# A helical minibinder against a gammaproteobacterial periplasmic protein

The starting design is an 82-residue minibinder that rests its second and third helices against an arginine-rich surface of a periplasmic protein from Gammaproteobacteria. All structures and binding effects described here are computed, not measured in a laboratory.

Target sequence: MRITAIALASALSLSPVWASPLPDSATLDVKLELPTLDVANYARPYVAIWLEDSNRDAVANLALWTGNQTDWLKDIRRWWRQFGRYNAEHIDGYSSATRTAGVHSLKWDGTGNDGQRLQQGEYTLYVEVVREHGGRDLVRQRVTLGGDAFAITTQPMAEVGAIELNYQP

Starting design: QTLEEVFAEVEYHVHEMTDEQKEAAADFLDKNLNDAYDRLQAAPKSDTKERRRLRAIMASIDRYSYLIDEQQEAHDERREAQ

Predicted starting complex, target first:
Amino acid sequence: MRITAIALASALSLSPVWASPLPDSATLDVKLELPTLDVANYARPYVAIWLEDSNRDAVANLALWTGNQTDWLKDIRRWWRQFGRYNAEHIDGYSSATRTAGVHSLKWDGTGNDGQRLQQGEYTLYVEVVREHGGRDLVRQRVTLGGDAFAITTQPMAEVGAIELNYQP
Amino acid sequence: QTLEEVFAEVEYHVHEMTDEQKEAAADFLDKNLNDAYDRLQAAPKSDTKERRRLRAIMASIDRYSYLIDEQQEAHDERREAQ
């Protein structure tokens, strides 16, 4: 009688739920500083904030702050390469106006680009800031989105100040 | 400077490139990606040969942009660990 192998296989079937979705209550708060710049021809920056998974796939767009001229979307270089050029027809669904210098906050509810909650796991948060005829900065921050809360503050750069990340499961 | 020259520079020398050189190469690749993208959007759907050629160019650019990104990420990780 070889029935014992069937019982063990049944017990193992509970293990392959790879990662659980983010907890229903999970939020990621992002607070970023757009520094005041004393430069000629200042223009408000285009800003993209998004998550990539371990395969470098853009899985959640958190913010896209753009002007009226969509030709400048290509200047958000990594965002455009990883996401924008594949999804140009859907940009209006998640874009909003540029922001003035200062501190700005947003909250993300755990919903990915496909409308489904992200799986728990390792991600990279990107913040890309580009001024018309000006500078560009790309912030890259690894994050673990799961059952554990975290708070991270990034180092300021020339075009973007500190970014404060607060994850609550 | 041609696209193929930049591809070769990245393929053989990315580990030796300075941050400034990597930024210049990435910027050049991006400009060429955008040009290929615009041409692809303008190409008639019936012109399958031209559309295939443009997609191949964009795929090549993606590969070399990835090599630059990977080297920069490895460099950043070493600095954070020190």
């Amino acid at each position: 009688m070889r029935i014992t192998a069937i019982a063990l296989a049944s017990a193992l079937s509970l293990s392959p739920v790879w990662a659980s979705p983010l907890p229903d209550s999970a939020t990621l708060d992002v607070k970023l500083e757009l520094p005041t710049l004393d430069v000629a021809n200042y223009a408000r920056p285009y800003v993209a904030i998004w998550l990539e998974d371990s395969n470098r796939d853009a899985v959640a767009n958190l913010a896209l702050w753009t002007g009226n001229q969509t030709d400048w979307l290509k200047d958000i270089r990594r965002w455009w390469r990883q996401f924008g050029r594949y999804n140009a027809e859907h940009i209006d669904g998640y874009s909003s106006a540029t922001r003035t210098a200062g501190v700005h906050s947003l909250k993300w509810d755990g919903t990915g680009n496909d409308g489904q909650r992200l799986q728990q796991g390792e991600y990279t948060l990107y913040v890309e800031v580009v001024r018309e005829h000006g500078g560009r900065d790309l912030v890259r921050q690894r994050v673990t989105l799961g059952g554990d809360a975290f708070a991270i503050t990034t180092q300021p750069m020339a075009e973007v100040g500190a970014i404060e990340l607060n994850y609550q499961p | 400077q041609t696209l193929e020259e930049v591809f070769a520079e990245v393929e053989y020398h990315v580990h030796e490139m300075t941050d400034e050189q990597k930024e210049a190469a990435a910027d050049f690749l991006d400009k060429n990606l955008n040009d290929a993208y615009d041409r692809l959007q303008a190409a008639p759907k019936s012109d399958t040969k031209e559309r295939r050629r443009l997609r191949a160019i964009m795929a090549s650019i993606d590969r070399y942009s990835y090599l630059i990104d990977e080297q920069q990420e490895a460099h950043d990780e070493r600095r954070e660990a020190q």

On binder helix 2, Glu23 and Asp38 form salt bridges with target Arg77 and Lys74, while Leu33, Asn34 and Tyr37 cover the patch around target Trp80. On helix 3, Asp62, Asp69, Glu73 and Glu77 pair with target arginines. Each step makes substitutions in the parent, the best binder design up to that point.

## 1. Glu23→Leu and Tyr37→Leu

Glu23 pairs with target Arg77, and Tyr37 lies against target Lys74, Trp80 and Arg85. Changing both to leucine is predicted to impair binding severely. Leu23 only grazes target Arg136, and Leu37 keeps just Arg85. The lost charge pair and the reduced packing could both contribute.

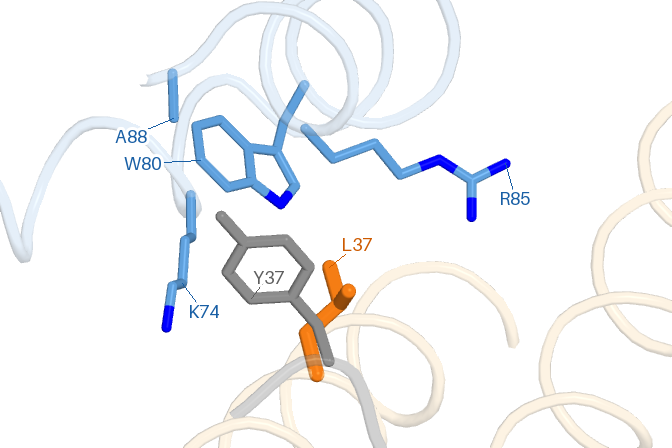
Tyr37→Leu, with the old side chain in gray, the new one in orange, and target Lys74, Trp80, Arg85 and Ala88 in blue. Each close-up shows one of several predicted models, with close polar atoms joined by dashes; a bond that most other predictions lack is treated as absent in the text.

## 2. Leu33→Gln and Ser65→Trp

Leu33 rests on target Arg81 and Arg85, and Ser65 also meets Arg81. The variant is predicted to bind worse. Trp65 reaches target Arg78 and Arg81, but Gln33 makes little contact, and nearby salt bridges rearrange. Glutamine may suit the arginines' aliphatic stems poorly, or tryptophan may crowd its neighbors.

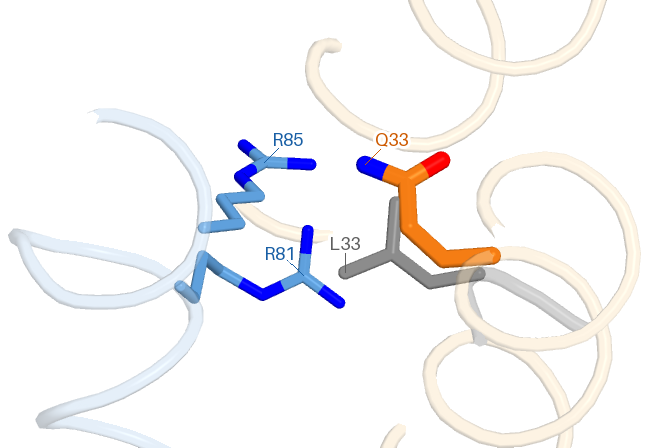
Leu33→Gln beside target Arg81 and Arg85.

## 3. Asp30→Phe and Tyr37→Glu

Asp30 leans on target Arg77, while Tyr37 spans target Lys74, Trp80 and Arg85. These substitutions are predicted to destabilize the complex greatly. The model cannot place the binder reliably, so there are no contacts to explain the loss.

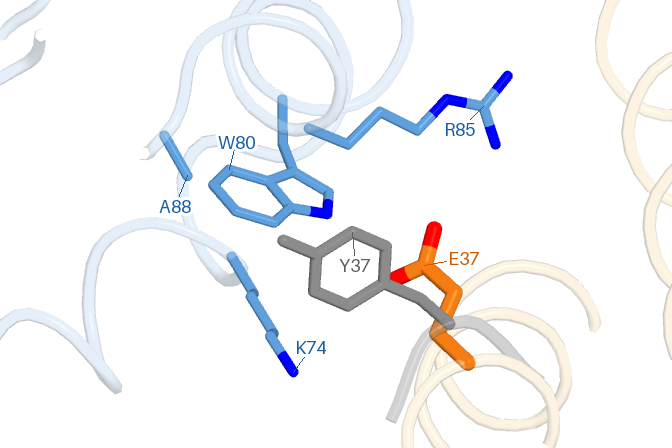
Tyr37→Glu with target Lys74, Trp80, Arg85 and Ala88.

## 4. Asn34→Val

Asn34 touches target Lys74 and hydrogen-bonds to target Trp80. Predicted binding is essentially unchanged with valine, and the parent stays. Val34 sits against both residues, suggesting that nonpolar contact can make up for the hydrogen bond.

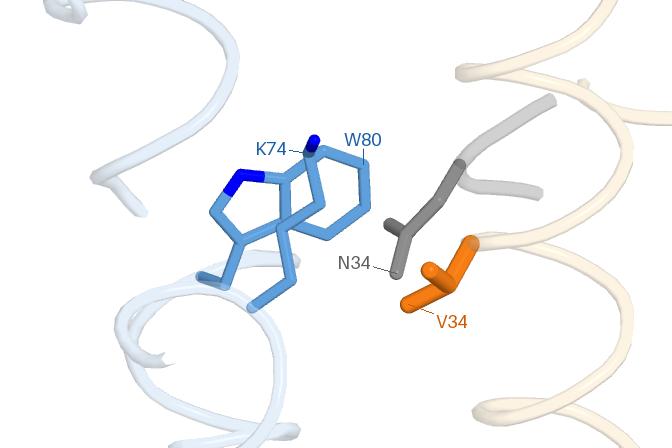
Asn34→Val next to target Lys74 and Trp80.

## 5. Ala26→Ser and Tyr37→Phe

Ala26 lies at the fringe of target Arg77, and Tyr37 contacts target Lys74, Trp80 and Arg85. The pair is predicted to impair binding. Ser26 remains peripheral, while Phe37 holds Trp80 and Arg85 but loses Lys74. The tyrosine hydroxyl may help in this parent, although an effect of the serine cannot be excluded.

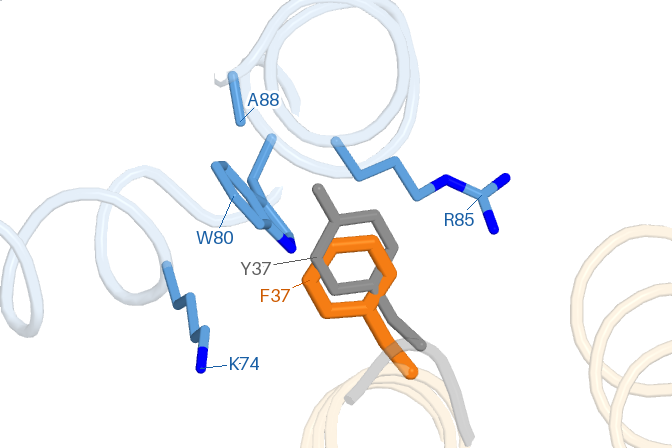
Tyr37→Phe among target Lys74, Trp80, Arg85 and Ala88.

## 6. Glu23→Tyr

This step changes only Glu23, the salt-bridge partner of target Arg77. The variant is predicted to bind far worse. Tyr23 merely brushes target Arg77 and Arg136, and binder Tyr37 and Glu73 lose target Lys74 and Arg78, respectively. With little else holding this end of helix 2, the parent probably depends on the charge pair.

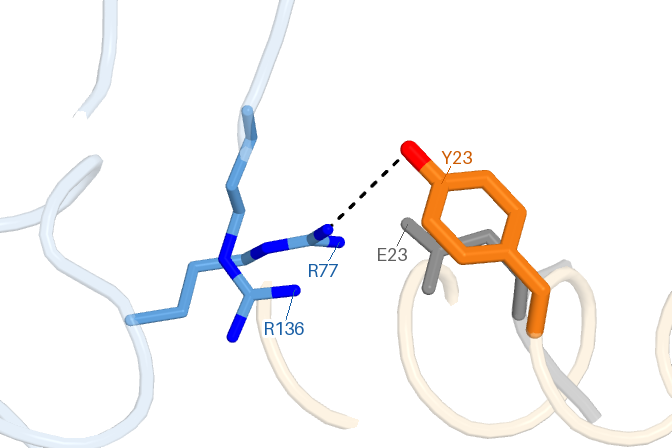
Glu23→Tyr near target Arg77 and Arg136.

## 7. Asp30→His

Asp30 lies against target Arg77 without forming a salt bridge. Histidine here is predicted to stabilize the complex, and the variant becomes the parent. His30 keeps Arg77, adds packing against target Trp80 and hydrogen-bonds to the backbone of target Lys74. Binder Glu70 also comes into contact with target Arg56. The likely advantage is a flat ring that can both pack and donate a hydrogen bond.

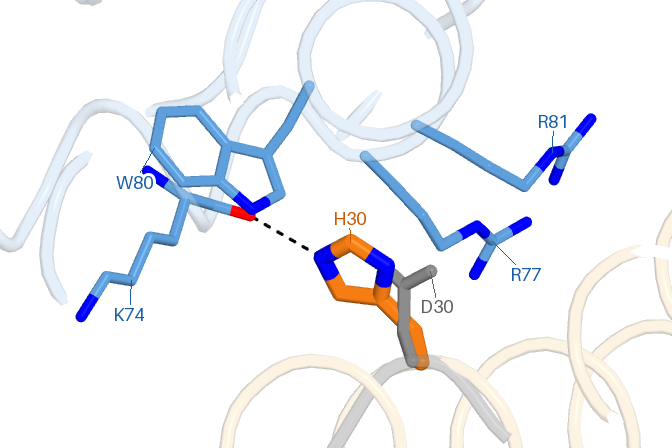
Asp30→His with target Lys74, Arg77, Trp80 and Arg81.

## 8. Glu23→Asp and Met58→Tyr

Glu23 bridges to target Arg77, and Met58, on helix 3, rests against target Arg85. Together the substitutions are predicted to impair binding sharply. Asp23 pairs with both target Arg77 and Arg136, and Tyr58 hydrogen-bonds to Arg85. However, binder Leu33 and Tyr37 lose Arg85, and Tyr37 also loses target Lys74. Tyr58 may draw Arg85 away from helix 2, though the shorter acid could also shift that helix.

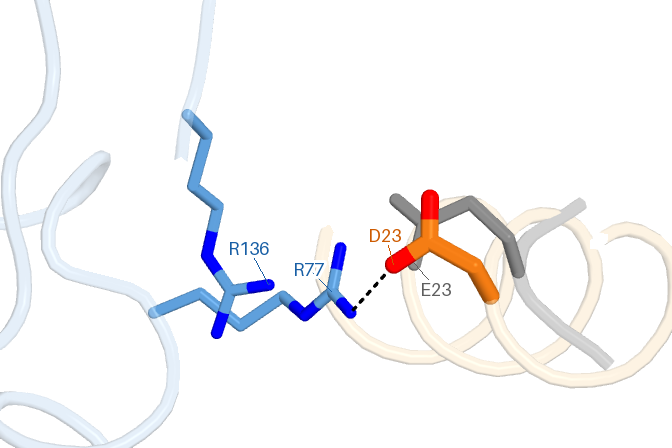
Glu23→Asp beside target Arg77 and Arg136.

## 9. His30→Phe and Glu73→Asp

His30 engages target Arg77, Trp80 and the Lys74 backbone, while Glu73 pairs with target Arg56 and touches Arg140. This variant is predicted to bind much worse, and no dependable arrangement of the complex emerges. Phenylalanine cannot make the side-chain hydrogen bond and aspartate has less reach, but either explanation is conjecture.

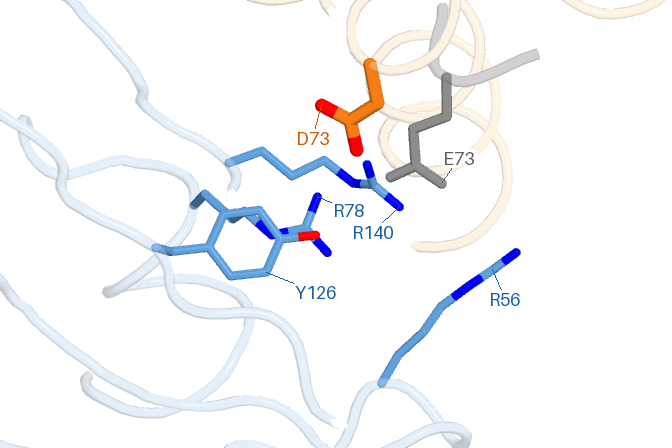
Glu73→Asp with target Arg56, Arg78, Tyr126 and Arg140.

## 10. His30→Trp

His30 hydrogen-bonds to the backbone of target Lys74 and lies against Arg77 and Trp80. Tryptophan leaves predicted binding about level, so histidine is retained. Trp30 preserves the backbone bond and contacts target Lys74, Asp75 and Arg77, while binder Asn34 loses its bond to Trp80. Both rings carry an NH donor, which may explain their similar showing.

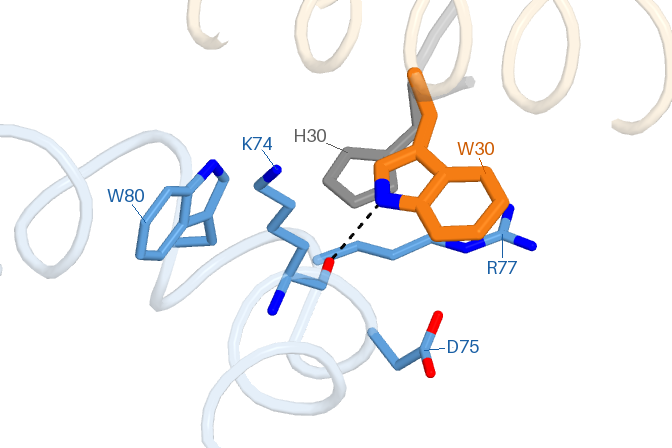
His30→Trp among target Lys74, Asp75, Arg77 and Trp80.

## 11. His30→Glu and Glu73→Tyr

In the parent, His30 sits among target Lys74, Arg77 and Trp80, and Glu73 meets target Arg56 and Arg140. Replacing both is predicted to destabilize the complex severely. The binder's placement is too uncertain to read contacts from. Removing a ring donor from one helix and a salt bridge from the other may weaken two anchors at once.

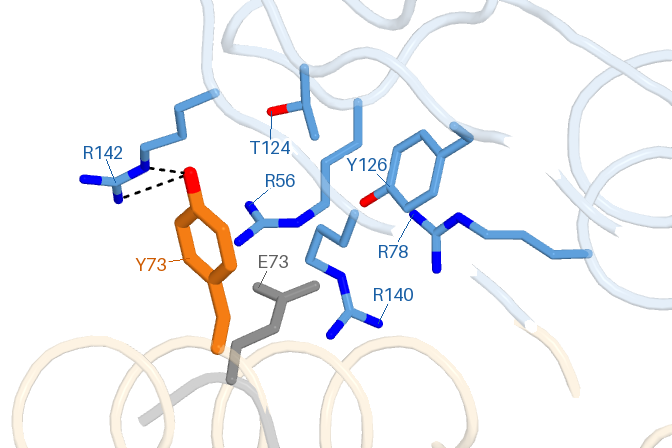
Glu73→Tyr near target Arg56, Arg78, Tyr126, Arg140 and Arg142.

## 12. Lys22→Leu and Asp27→Trp

Lys22 has no lasting contact with the target, and Asp27 only skims target Arg77. The pair is predicted to improve binding, and both are carried forward. Trp27 lies against target Arg77 and Arg136, whereas Leu22 remains unengaged. Indole rings pack well on arginine and allow cation–π attraction, making Trp27 the likelier contributor, but the step does not isolate it.

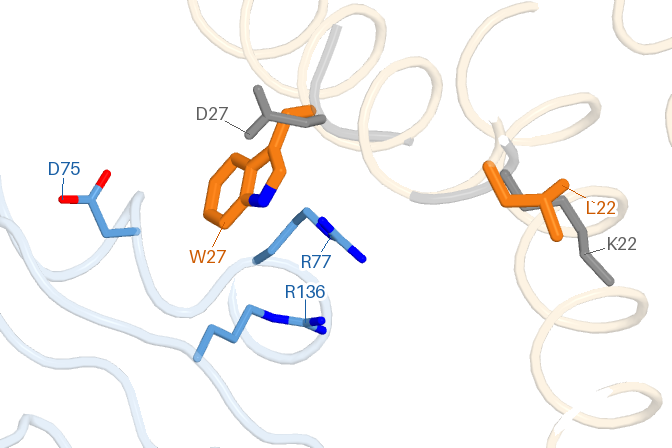
Asp27→Trp and Lys22→Leu with target Asp75, Arg77 and Arg136.

## 13. Asn34→Val and Glu70→Asp

Asn34 contacts target Lys74 and hydrogen-bonds to Trp80, while Glu70 scarcely meets target Arg56. The variant is predicted to bind better and becomes the parent. Asp70 forms a salt bridge with Arg56, Val34 nestles against Lys74 and Trp80, and binder Leu33 also reaches Trp80. Valine alone makes no clear difference in step 4, which points toward Asp70, although valine may contribute more in this parent.

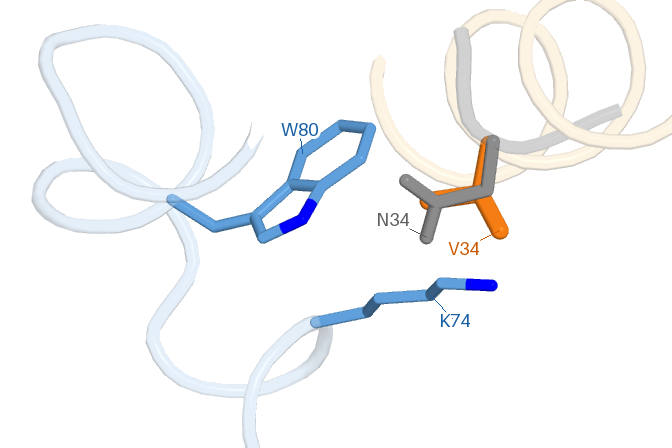
Asn34→Val beside target Lys74 and Trp80.

## 14. Glu23→Arg

Glu23 now pairs with both target Arg77 and Arg136. Reversing its charge is predicted to leave binding about the same, and the parent keeps glutamate. Arg23 makes no persistent contact, and binder Trp27 loses Arg136. The contacts do not explain this tolerance. Perhaps the substitutions adopted since step 6 secure helix 2 well enough to make the salt bridges dispensable.

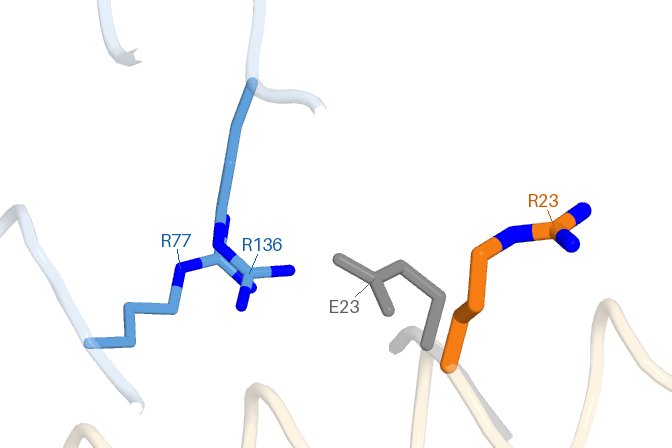
Glu23→Arg near target Arg77 and Arg136.

## 15. Tyr37→Asp and Met58→Leu

Tyr37 covers target Lys74, Trp80 and Arg85, while Met58 now only grazes Arg85. The predicted stability of the complex hardly changes, and neither substitution is kept. Asp37 contacts only Arg85, Leu58 stays marginal, and binder Leu33 and Val34 lose Trp80. These losses do not account for the even result. The strengthened parent may rely less on tyrosine, or aspartate may benefit from the positive surroundings.

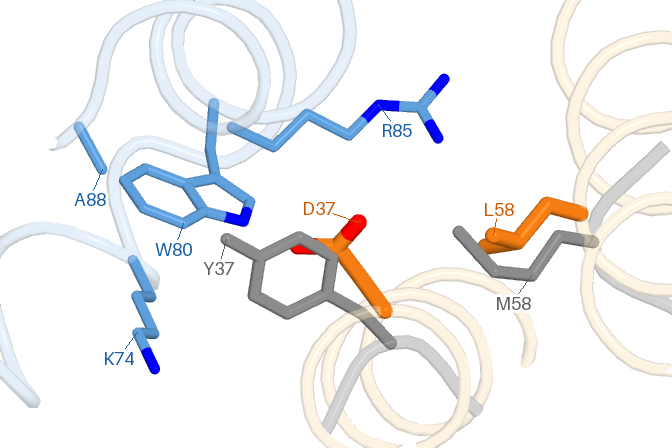
Tyr37→Asp and Met58→Leu with target Lys74, Trp80, Arg85 and Ala88.

## The best design

The design from step 13 ranks highest and is predicted to bind far better than the start, with a confidently modelled interface. It carries Lys22→Leu, Asp27→Trp, Asp30→His, Asn34→Val and Glu70→Asp.

Final design: QTLEEVFAEVEYHVHEMTDEQLEAAAWFLHKNLVDAYDRLQAAPKSDTKERRRLRAIMASIDRYSYLIDDQQEAHDERREAQ

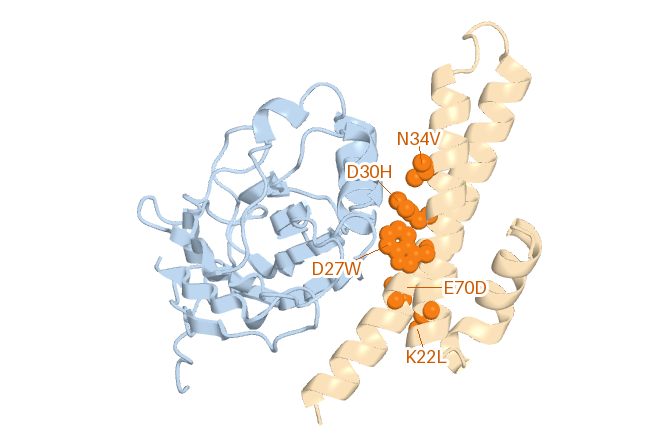
The final complex, with the target in pale blue, the binder in pale orange and side chains that differ from the start as orange spheres.

## What this target wants

On binder helix 2, the predictions favor rings and nonpolar packing. The clearest case is position 30, where histidine or tryptophan can hydrogen-bond to the target Lys74 backbone. Tryptophan at 27, tested only alongside Leu22, covers target Arg77 and Arg136. Binder Leu33, Val34 and Tyr37 surround target Trp80, with Asp38 pairing with Lys74.

On helix 3, the favored design meets arginines with acids. Binder Asp62 pairs with target Arg85, Asp69 with Arg78 and Arg81, Asp70 and Glu73 with Arg56, Glu73 and Asp76 with Arg140, and Glu77 with Arg142. Of these, only positions 70 and 73 are varied here.

The predictions favor keeping binder Glu23 and Tyr37 when the rest of the interface is sparse, although the best design tolerates a replacement at each. They disfavor variants with phenylalanine or glutamate at 30, glutamine at 33, large aromatics at 58 or 65, or a replaced Glu73. Each of those appears only with a second substitution, so the caution applies most firmly to the pairs.